# Tuning a minibinder against an ACT domain protein

The target is an ACT domain-containing protein from Fructilactobacillus sanfranciscensis, or possibly one domain of it: MTIAKKYIVNKELLPTILPKVVKAYKLLDSGKAKSISNAAKQIGISRDVIYKYRGLISDYDDSELSKKVIFSVRINDQYGVMSKILTVISKNDASVITINMTLPIHKEAVINFTIDTHQLRESLHEMLDEINELPEIISVNLISAE

The starting design is a 90-residue minibinder: MRKIRIRITAYVDGKEVANINIDGLSDKEDVDDIVDKYPATLIDFLLSNVARRVDDDDDDEVEVVVEIEYEDDDGDVEVIKVFRVRFRLR

Predicted structure:
């Protein structure tokens, strides 16, 4: 017995019927549709299509491939530096979960980032290097990577 | 000097999905400057961050809550500002 290979693809690559089928399953699972007939009516697809793809397609659950990264950035106290760091994170398609910043006592501040890297375009190391190249950055330290 | 705490939290359909926390020591005059500058930029970032994580369903409700506190030298906590922004994506 061979377990079928699964693929993860952008929604735009799918025939338009398949995202509709996934919506129907969500309605059934959440209770917003009371029956397959009701879900089919709400979405505008046939019952046969709902049965046909049952168990074969679902939304990708990011939690199974979520990689949480914690890193620390030491900066010179400049308001605009936070915006520059956030721009680099967003450019690399990392998602912020938590930011903790200690306000500067003297000239330096420390910012701790917890990010999700499952959609990261480049390597984590390359993103951290890009942050470290900003002129206001004193250091970037990786604390934890899952 | 006083301890300041700024917490900005983003929720999707009531579930917390991201937060930003700023803690430190500051004079009150410096805090007014921080309160004016940081929340707007950080709120915009959190909204963009959240928008990438929700699907196209109009039923998703996004809420951003900002809470700002002082703690003085005597340990008394003063809440300076709390506000909420709610909207549906798309």
């Amino acid at each position: 017995m061979t377990i079928a290979k699964k693929y993860i693809v952008n929604k735009e690559l799918l025939p338009t019927i398949l995202p509709k089928v996934v919506k129907a399953y969500k309605l059934l699972d959440s209770g917003k549709a009371k029956s397959i007939s009701n879900a089919a009516k709400q979405i505008g697809i046939s019952r046969d299509v709902i049965y046909k793809y049952r168990g074969l397609i679902s939304d990708y659950d990011d939690s199974e491939l979520s990689k949480k990264v914690i890193f620390s950035v030491r900066i010179n106290d400049q308001y605009g530096v936070m915006s520059k760091i956030l721009t680099v994170i967003s450019k690399n398609d990392a998602s912020v979960i938590t930011i903790n910043m200690t306000l500067p006592i003297h000239k330096e501040a420390v910012i701790n980032f917890t990010i999700d890297t499952h959609q990261l375009r480049e390597s984590l190391h390359e993103m951290l290097d890009e942050i470290n190249e900003l002129p206001e950055i004193i250091s970037v330290n990786l604390i934890s990577a899952e | 000097m006083r301890k300041i705490r700024i917490r900005i939290t983003a929720y999707v359909d009531g579930k917390e999905v991201a937060n930003i926390n700023i803690d430190g020591l500051s004079d009150k005059e410096d805090v007014d400057d921080i309160v004016d500058k940081y929340p707007a930029t950080l709120i915009d970032f959190l909204l963009s961050n959240v928008a990438r994580r929700v699907d196209d369903d109009d039923d998703d409700e996004v809420e951003v809550v900002v809470e700002i506190e002082y703690e003085d030298d005597d340990g008394d906590v003063e809440v300076i500002k709390v506000f909420r922004v709610r909207f549906r994506l798309r």

The binder's second strand pairs with the target's Ile97 to Leu103 through backbone hydrogen bonds, while its first helix lies against target Tyr79, Leu86, Ser90 and Val96. All structures and binding effects here are a model's predictions, presumably reasonable but never measured. Each mutant is made from the current lead, the best design so far, and compared with it.

## 1. Ala18→Phe/Asp23→Val

Binder Ala18 grazes target Val96 and Ile97, and Asp23 makes backbone hydrogen bonds to target Met101 and Leu103. What happens when both become more hydrophobic?

The mutant underperforms in silico and is dropped. It cannot be placed reliably on the target, so contacts offer no explanation. Crowding by the phenylalanine ring is one possibility.

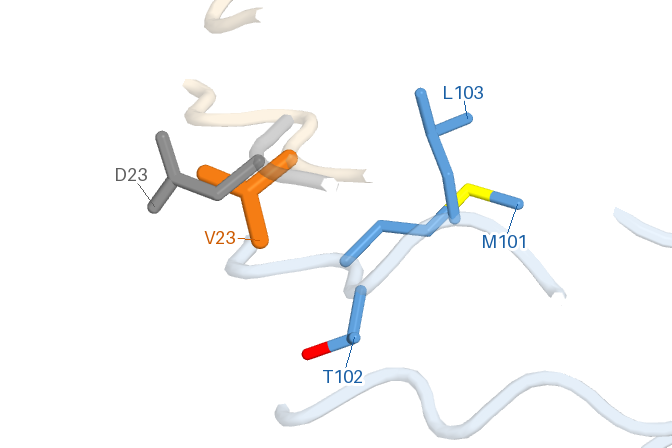
Asp23→Val laid onto the earlier pose, with the old side chain gray, the new one orange and target Met101, Thr102 and Leu103 blue. Each close-up shows one of several predicted models, with close polar atoms joined by dashes; the text follows the consensus of the predictions, so the two can differ.

## 2. Lys3→His/Ser48→Asp

Neither binder residue touches the target consistently. Can changing them matter?

The pair is expected to enhance affinity and becomes the current lead. His3 stays clear of the target and Asp48 only brushes target Ser90, too little to explain the gain.

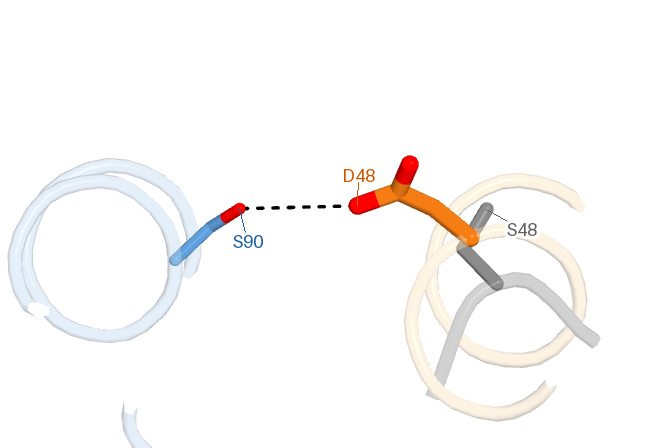
Ser48→Asp beside target Ser90.

## 3. Asn49→Glu/Asp57→Arg

Binder Asn49 rests against target Ser95 and Val96 and hydrogen-bonds to the Val96 backbone, while Asp57 touches target Lys23. How do new charges fare here?

This mutant scores below the current lead and is set aside. Glu49 only skims target Ala94 to Val96, and Arg57 has no lasting contact. Glutamate cannot donate a hydrogen bond as asparagine can, and arginine may repel the lysine, so either could be responsible.

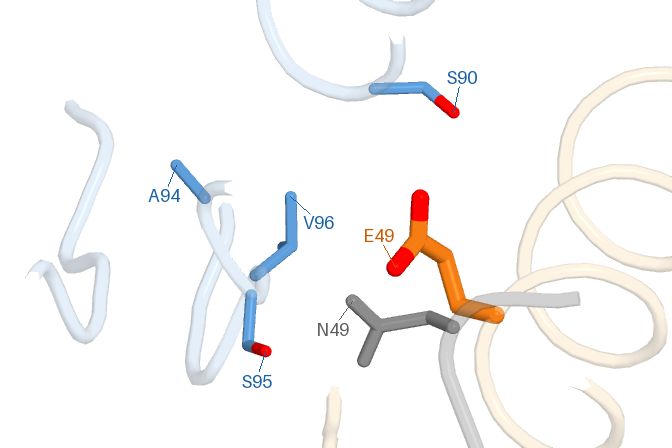
Asn49→Glu near target Ser90, Ala94, Ser95 and Val96.

## 4. Asn19→Glu/Leu42→Phe

Binder Asn19 pairs through its backbone with target Ile97 and Ile99, and Leu42 just reaches target Met82 and Leu86. What do a charge and an aromatic ring bring?

Predicted binding is essentially unchanged, so the current lead stays. Glu19 keeps the backbone bonds. Phe42 sits more fully against both target residues, but binder Asn49 loses its packing with target Val96, perhaps offsetting that.

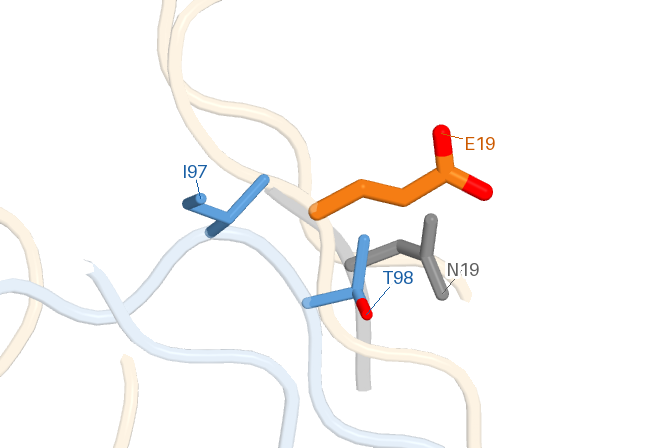
Asn19→Glu beside target Ile97 and Thr98.

## 5. Asn49→Met

Binder Asn49 contacts target Ser95 and Val96 and bonds to the latter's backbone. Does a hydrophobic side chain suit this spot?

Methionine is predicted to diminish binding sharply and is not kept. It touches target Val96 without the hydrogen bond. Binder Phe45 trades target Val96 for Ser83, and binder Tyr38 loses target Met101. As the only mutation, it suggests that the short amide helps seat the helix.

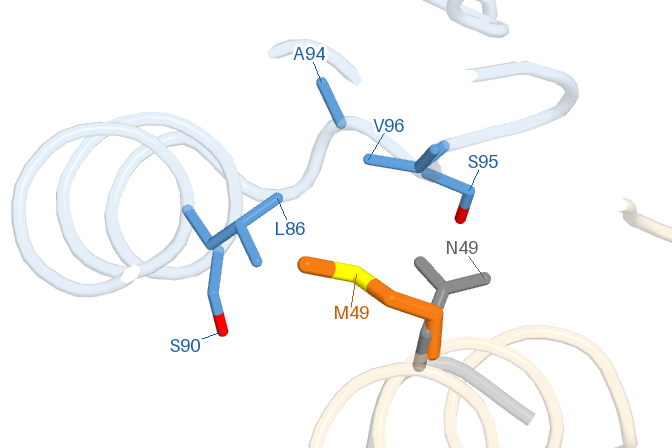
Asn49→Met among target Leu86, Ser90 and Ala94 to Val96.

## 6. Ala18→Gly/Asp55→Ala

Binder Ala18 now leans on target Ile97, and Asp55 grazes target Lys26. What comes of trimming both?

The mutant scores far below the current lead and is dropped, with no dependable binding position. Glycine removes a methyl group and may loosen the pairing strand, though the lost charge at 55 could also contribute.

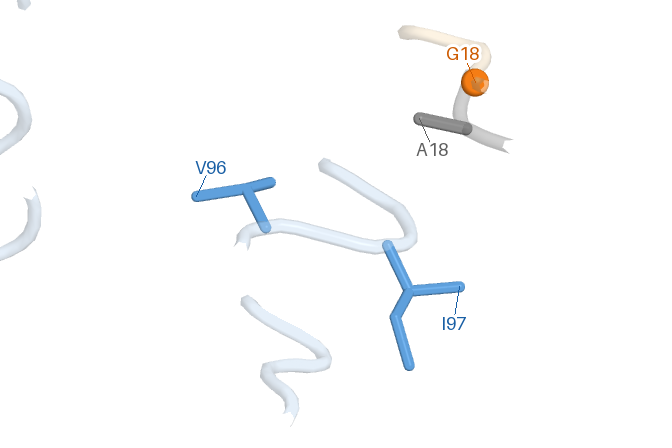
Ala18→Gly beside target Val96 and Ile97.

## 7. Asp23→Asn/Asp27→Pro

Binder Asp23 pairs with the backbone of target Met101 and Leu103, while Asp27 lies in a loop without steady target contact. What does removing two negative charges do?

It is predicted to boost binding, and both mutations carry forward. Asn23 keeps the same bonds and Pro27 adds no contact. Reduced charge or a stiffer loop might help, but the contacts do not say.

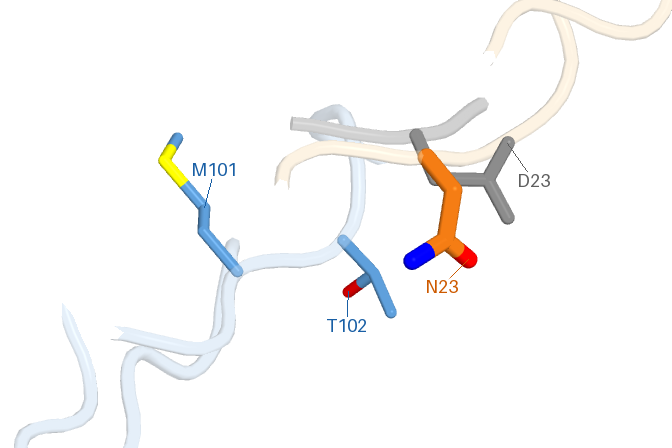
Asp23→Asn beside target Met101 and Thr102.

## 8. Met1→Pro/Asn49→Met

Binder Met1 has no regular target contact, and Asn49 still touches and hydrogen-bonds to target Val96. How does methionine at 49 fare in this background?

The pair is expected to reduce affinity and is discarded. Pro1 stays off the target. Met49 reaches target Leu86, Ile89 and Val96, but the hydrogen bond goes, as do binder Phe45's contact with target Val96 and binder Asp55's salt bridge to target Lys11. Added hydrophobic contact apparently cannot replace the amide.

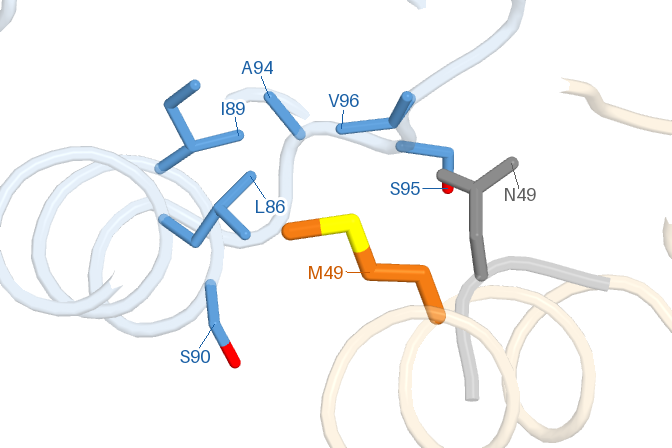
Asn49→Met among target Leu86, Ile89, Ser90 and Val96.

## 9. Asn21→Asp/Leu42→Met

Binder Asn21 pairs with target Ile99 and Met101 and also hydrogen-bonds to target Asn100. Leu42 lightly meets target Met82 and Leu86. Are similarly sized replacements interchangeable?

The mutant underperforms in silico, leaving the current lead in place. Asp21 keeps the backbone pairing but loses the bond to target Asn100, a plausible cost of giving up the amide. Met42 settles against target Leu86, and its share is unknown.

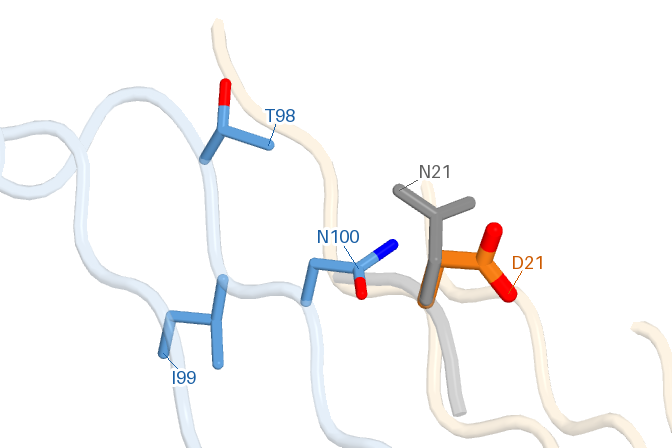
Asn21→Asp beside target Thr98, Ile99 and Asn100.

## 10. Ile4→Phe/Ile22→Val

Both binder isoleucines press against target Leu103. What if one grows and the other shrinks?

This is expected to hurt binding badly, and neither mutation stays. Both new residues still touch target Leu103, and Val22 adds target Met101. Binder Asp55 loses its salt bridge to target Lys11, but the contacts hardly explain so large a drop. Side-chain shape may matter here.

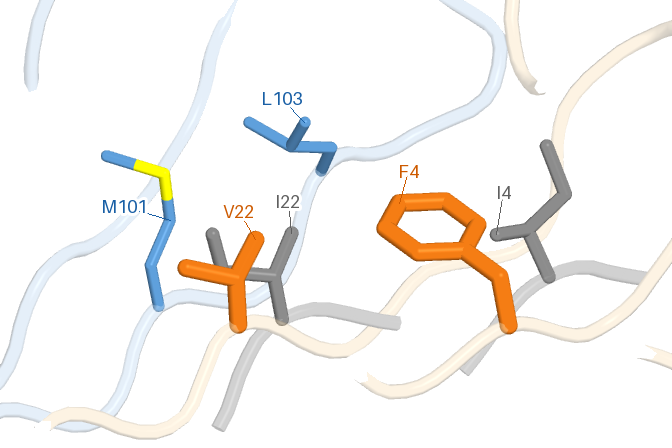
Ile4→Phe and Ile22→Val around target Met101 and Leu103.

## 11. Ala18→Val/Pro39→Thr/Val79→Glu

Binder Ala18 touches target Ile97, whereas Pro39, in the first helix, and Val79, in the fourth strand, have no stable target contact. How does this trio fare?

It outperforms the current lead in silico and replaces it. The binder shifts, with Val18 meeting target Val96, Asn21 resting on target Asn100, Ile22 reaching target Met101 and Lys37 forming a salt bridge with target Asp77. Binder Asn49 lets go of target Val96, so that particular bond seems dispensable. Valine suits strands and removing proline may regularize the helix, but no mutation can be credited alone.

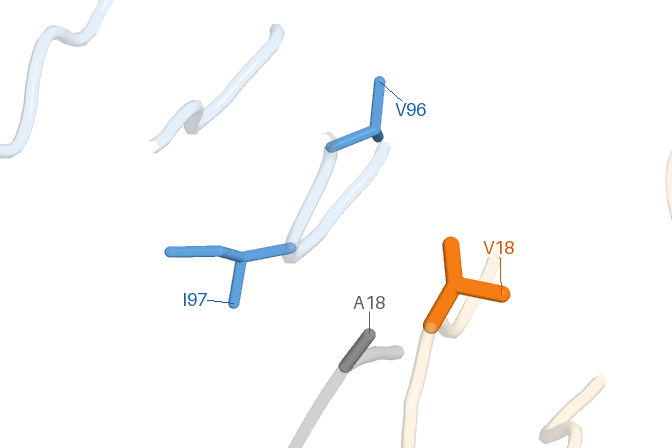
Ala18→Val beside target Val96 and Ile97.

## 12. Asn19→Met/Ser26→Thr

Binder Asn19 pairs with target Ile97 and Ile99 and touches target Thr98, while Ser26 skims target Leu103. Does extra nonpolar surface make a difference?

The mutant scores level with the current lead and is not adopted. Met19 keeps the same contacts, and Thr26 leans more fully on target Leu103. Position 19 seems to work mainly through its backbone.

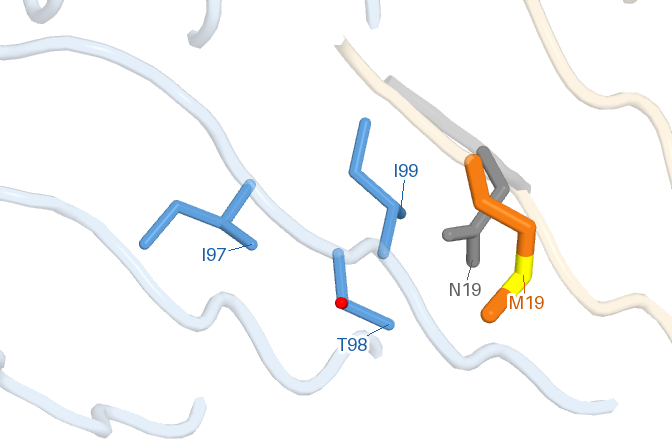
Asn19→Met beside target Ile97, Thr98 and Ile99.

## 13. Ile20→Glu/Ile34→Val/Lys37→Arg

Binder Ile20 lies against target Ile99, Ile34 lies against target Leu103, and Lys37 bridges to target Asp77. What follows from changing all three?

Predicted binding falls steeply, and the mutant is dropped. No trustworthy complex emerges. A charge facing the hydrophobic target Ile99 is the likeliest cause, since the other two swaps are conservative.

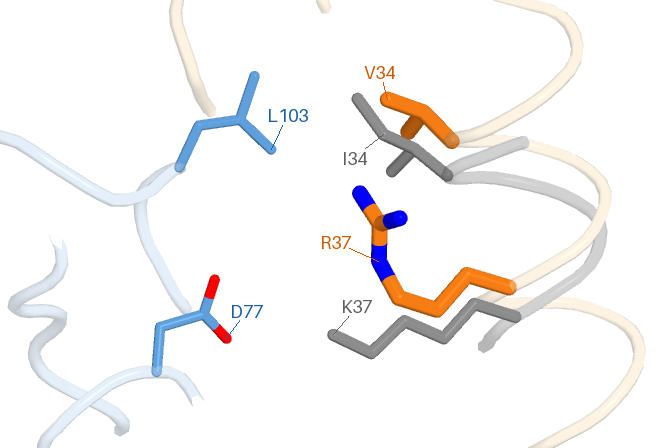
Ile34→Val and Lys37→Arg laid onto the earlier pose, near target Asp77 and Leu103.

## 14. Ile20→Val/Tyr38→Val/Phe45→Lys

Binder Ile20 touches target Ile99, Tyr38 covers target Met82 and Met101, and Phe45 covers target Leu86 and Val96. What happens with a shorter side chain at 20 and both rings replaced?

The combination is expected to reduce affinity and is not kept. The binder moves and loses its salt bridge to target Asp77. Val20 keeps its partner, Val38 meets target Tyr79 instead, and Lys45 touches target Ser83 and Leu86 and hydrogen-bonds to target Thr87. That bond probably cannot make up for the lost aromatic cover.

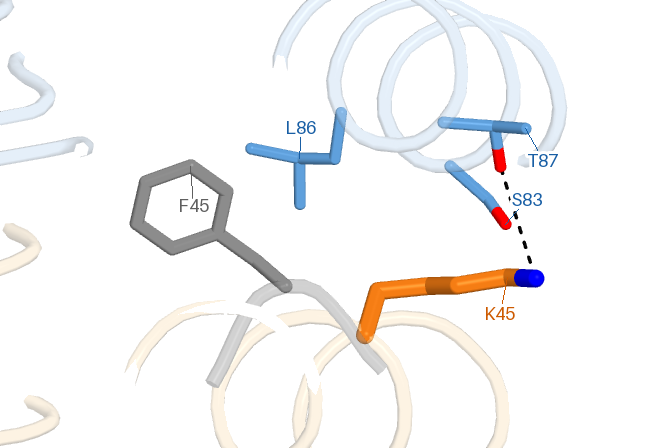
Phe45→Lys near target Ser83, Leu86 and Thr87, with the old binder laid onto the new pose.

## 15. Ile34→Val

Binder Ile34 sits against target Leu103. What does removing one carbon do by itself?

It is expected to help binding, and this mutant becomes the current lead. Val34 touches target Leu103 and Ile105, and binder Ser26 closes on Leu103 too, although packing against target Asn100 and Val96 thins. The smaller residue may let the target loop nestle closer. This also points away from Val34 as the cause of mutant 13's drop.

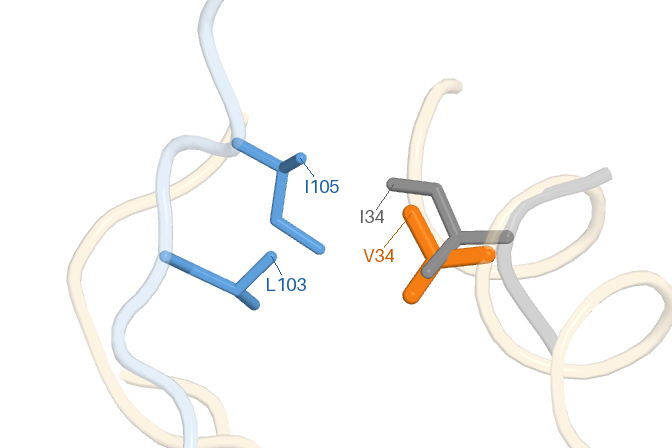
Ile34→Val beside target Leu103 and Ile105.

## 16. Ile22→Leu/Asp55→Pro

Binder Ile22 contacts target Met101 and Leu103, while Asp55, in the first helix, now has no steady target partner. How do an isomer and a proline fare?

The mutant scores far below the current lead and is dropped. Leu22 keeps both contacts, but binder Asn19 loses target Thr98 and Ser26 loses target Leu103. Proline may distort the helix, or position 22 may need isoleucine's exact shape.

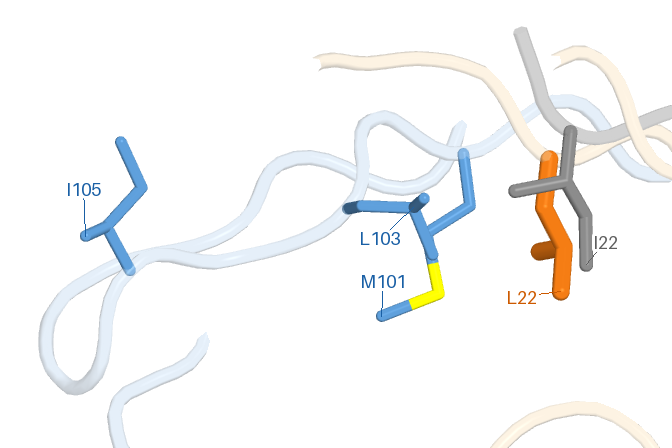
Ile22→Leu beside target Met101, Leu103 and Ile105.

## What this target wants

The best design is mutant 15, which carries Lys3→His/Ala18→Val/Asp23→Asn/Asp27→Pro/Ile34→Val/Pro39→Thr/Ser48→Asp/Val79→Glu. It scores far above the start, with a confidently modelled interface.

Its sequence is: MRHIRIRITAYVDGKEVVNININGLSPKEDVDDVVDKYTATLIDFLLDNVARRVDDDDDDEVEVVVEIEYEDDDGDVEEIKVFRVRFRLR

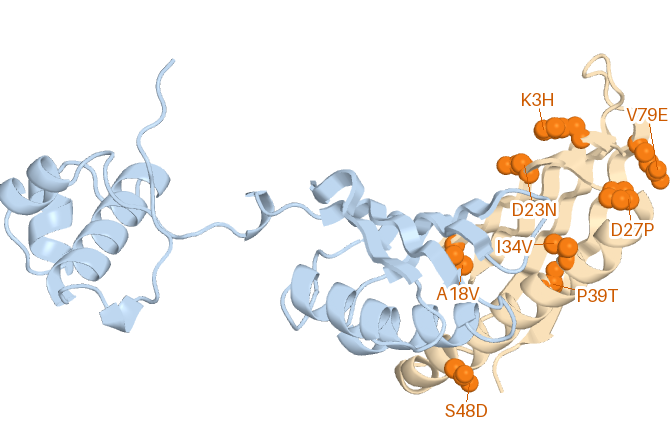
The final complex, with the target pale blue, the binder pale orange and side chains that differ from the start as orange spheres.

The predictions favor a binder strand whose residues 19, 21 and 23 pair with the backbone of target Ile97 to Leu103. Position 19 tolerates varied side chains, while asparagine is preferred at 21, where it bonds to target Asn100, and is retained at 23. Alongside them, branched hydrophobic Val18, Ile20 and Ile22 meet target Val96, Ile99, Met101 and Leu103, with binder Ile4 and Ser26 also flanking Leu103.

On the helix, the predictions favor a compact Val34 against target Leu103 and Ile105, aromatic Tyr38 and Phe45 over target Met82, Met101 and Leu86, and a short polar Asn49, which ends up bonded to target Ser90.

The clearest thing to avoid is methionine at binder position 49. Glutamate at 49 or 20, glycine or phenylalanine at 18, aspartate at 21, substitutes for Ile22, loss of the helix's two rings and proline at 55 also look unfavorable, though each appears only alongside other mutations.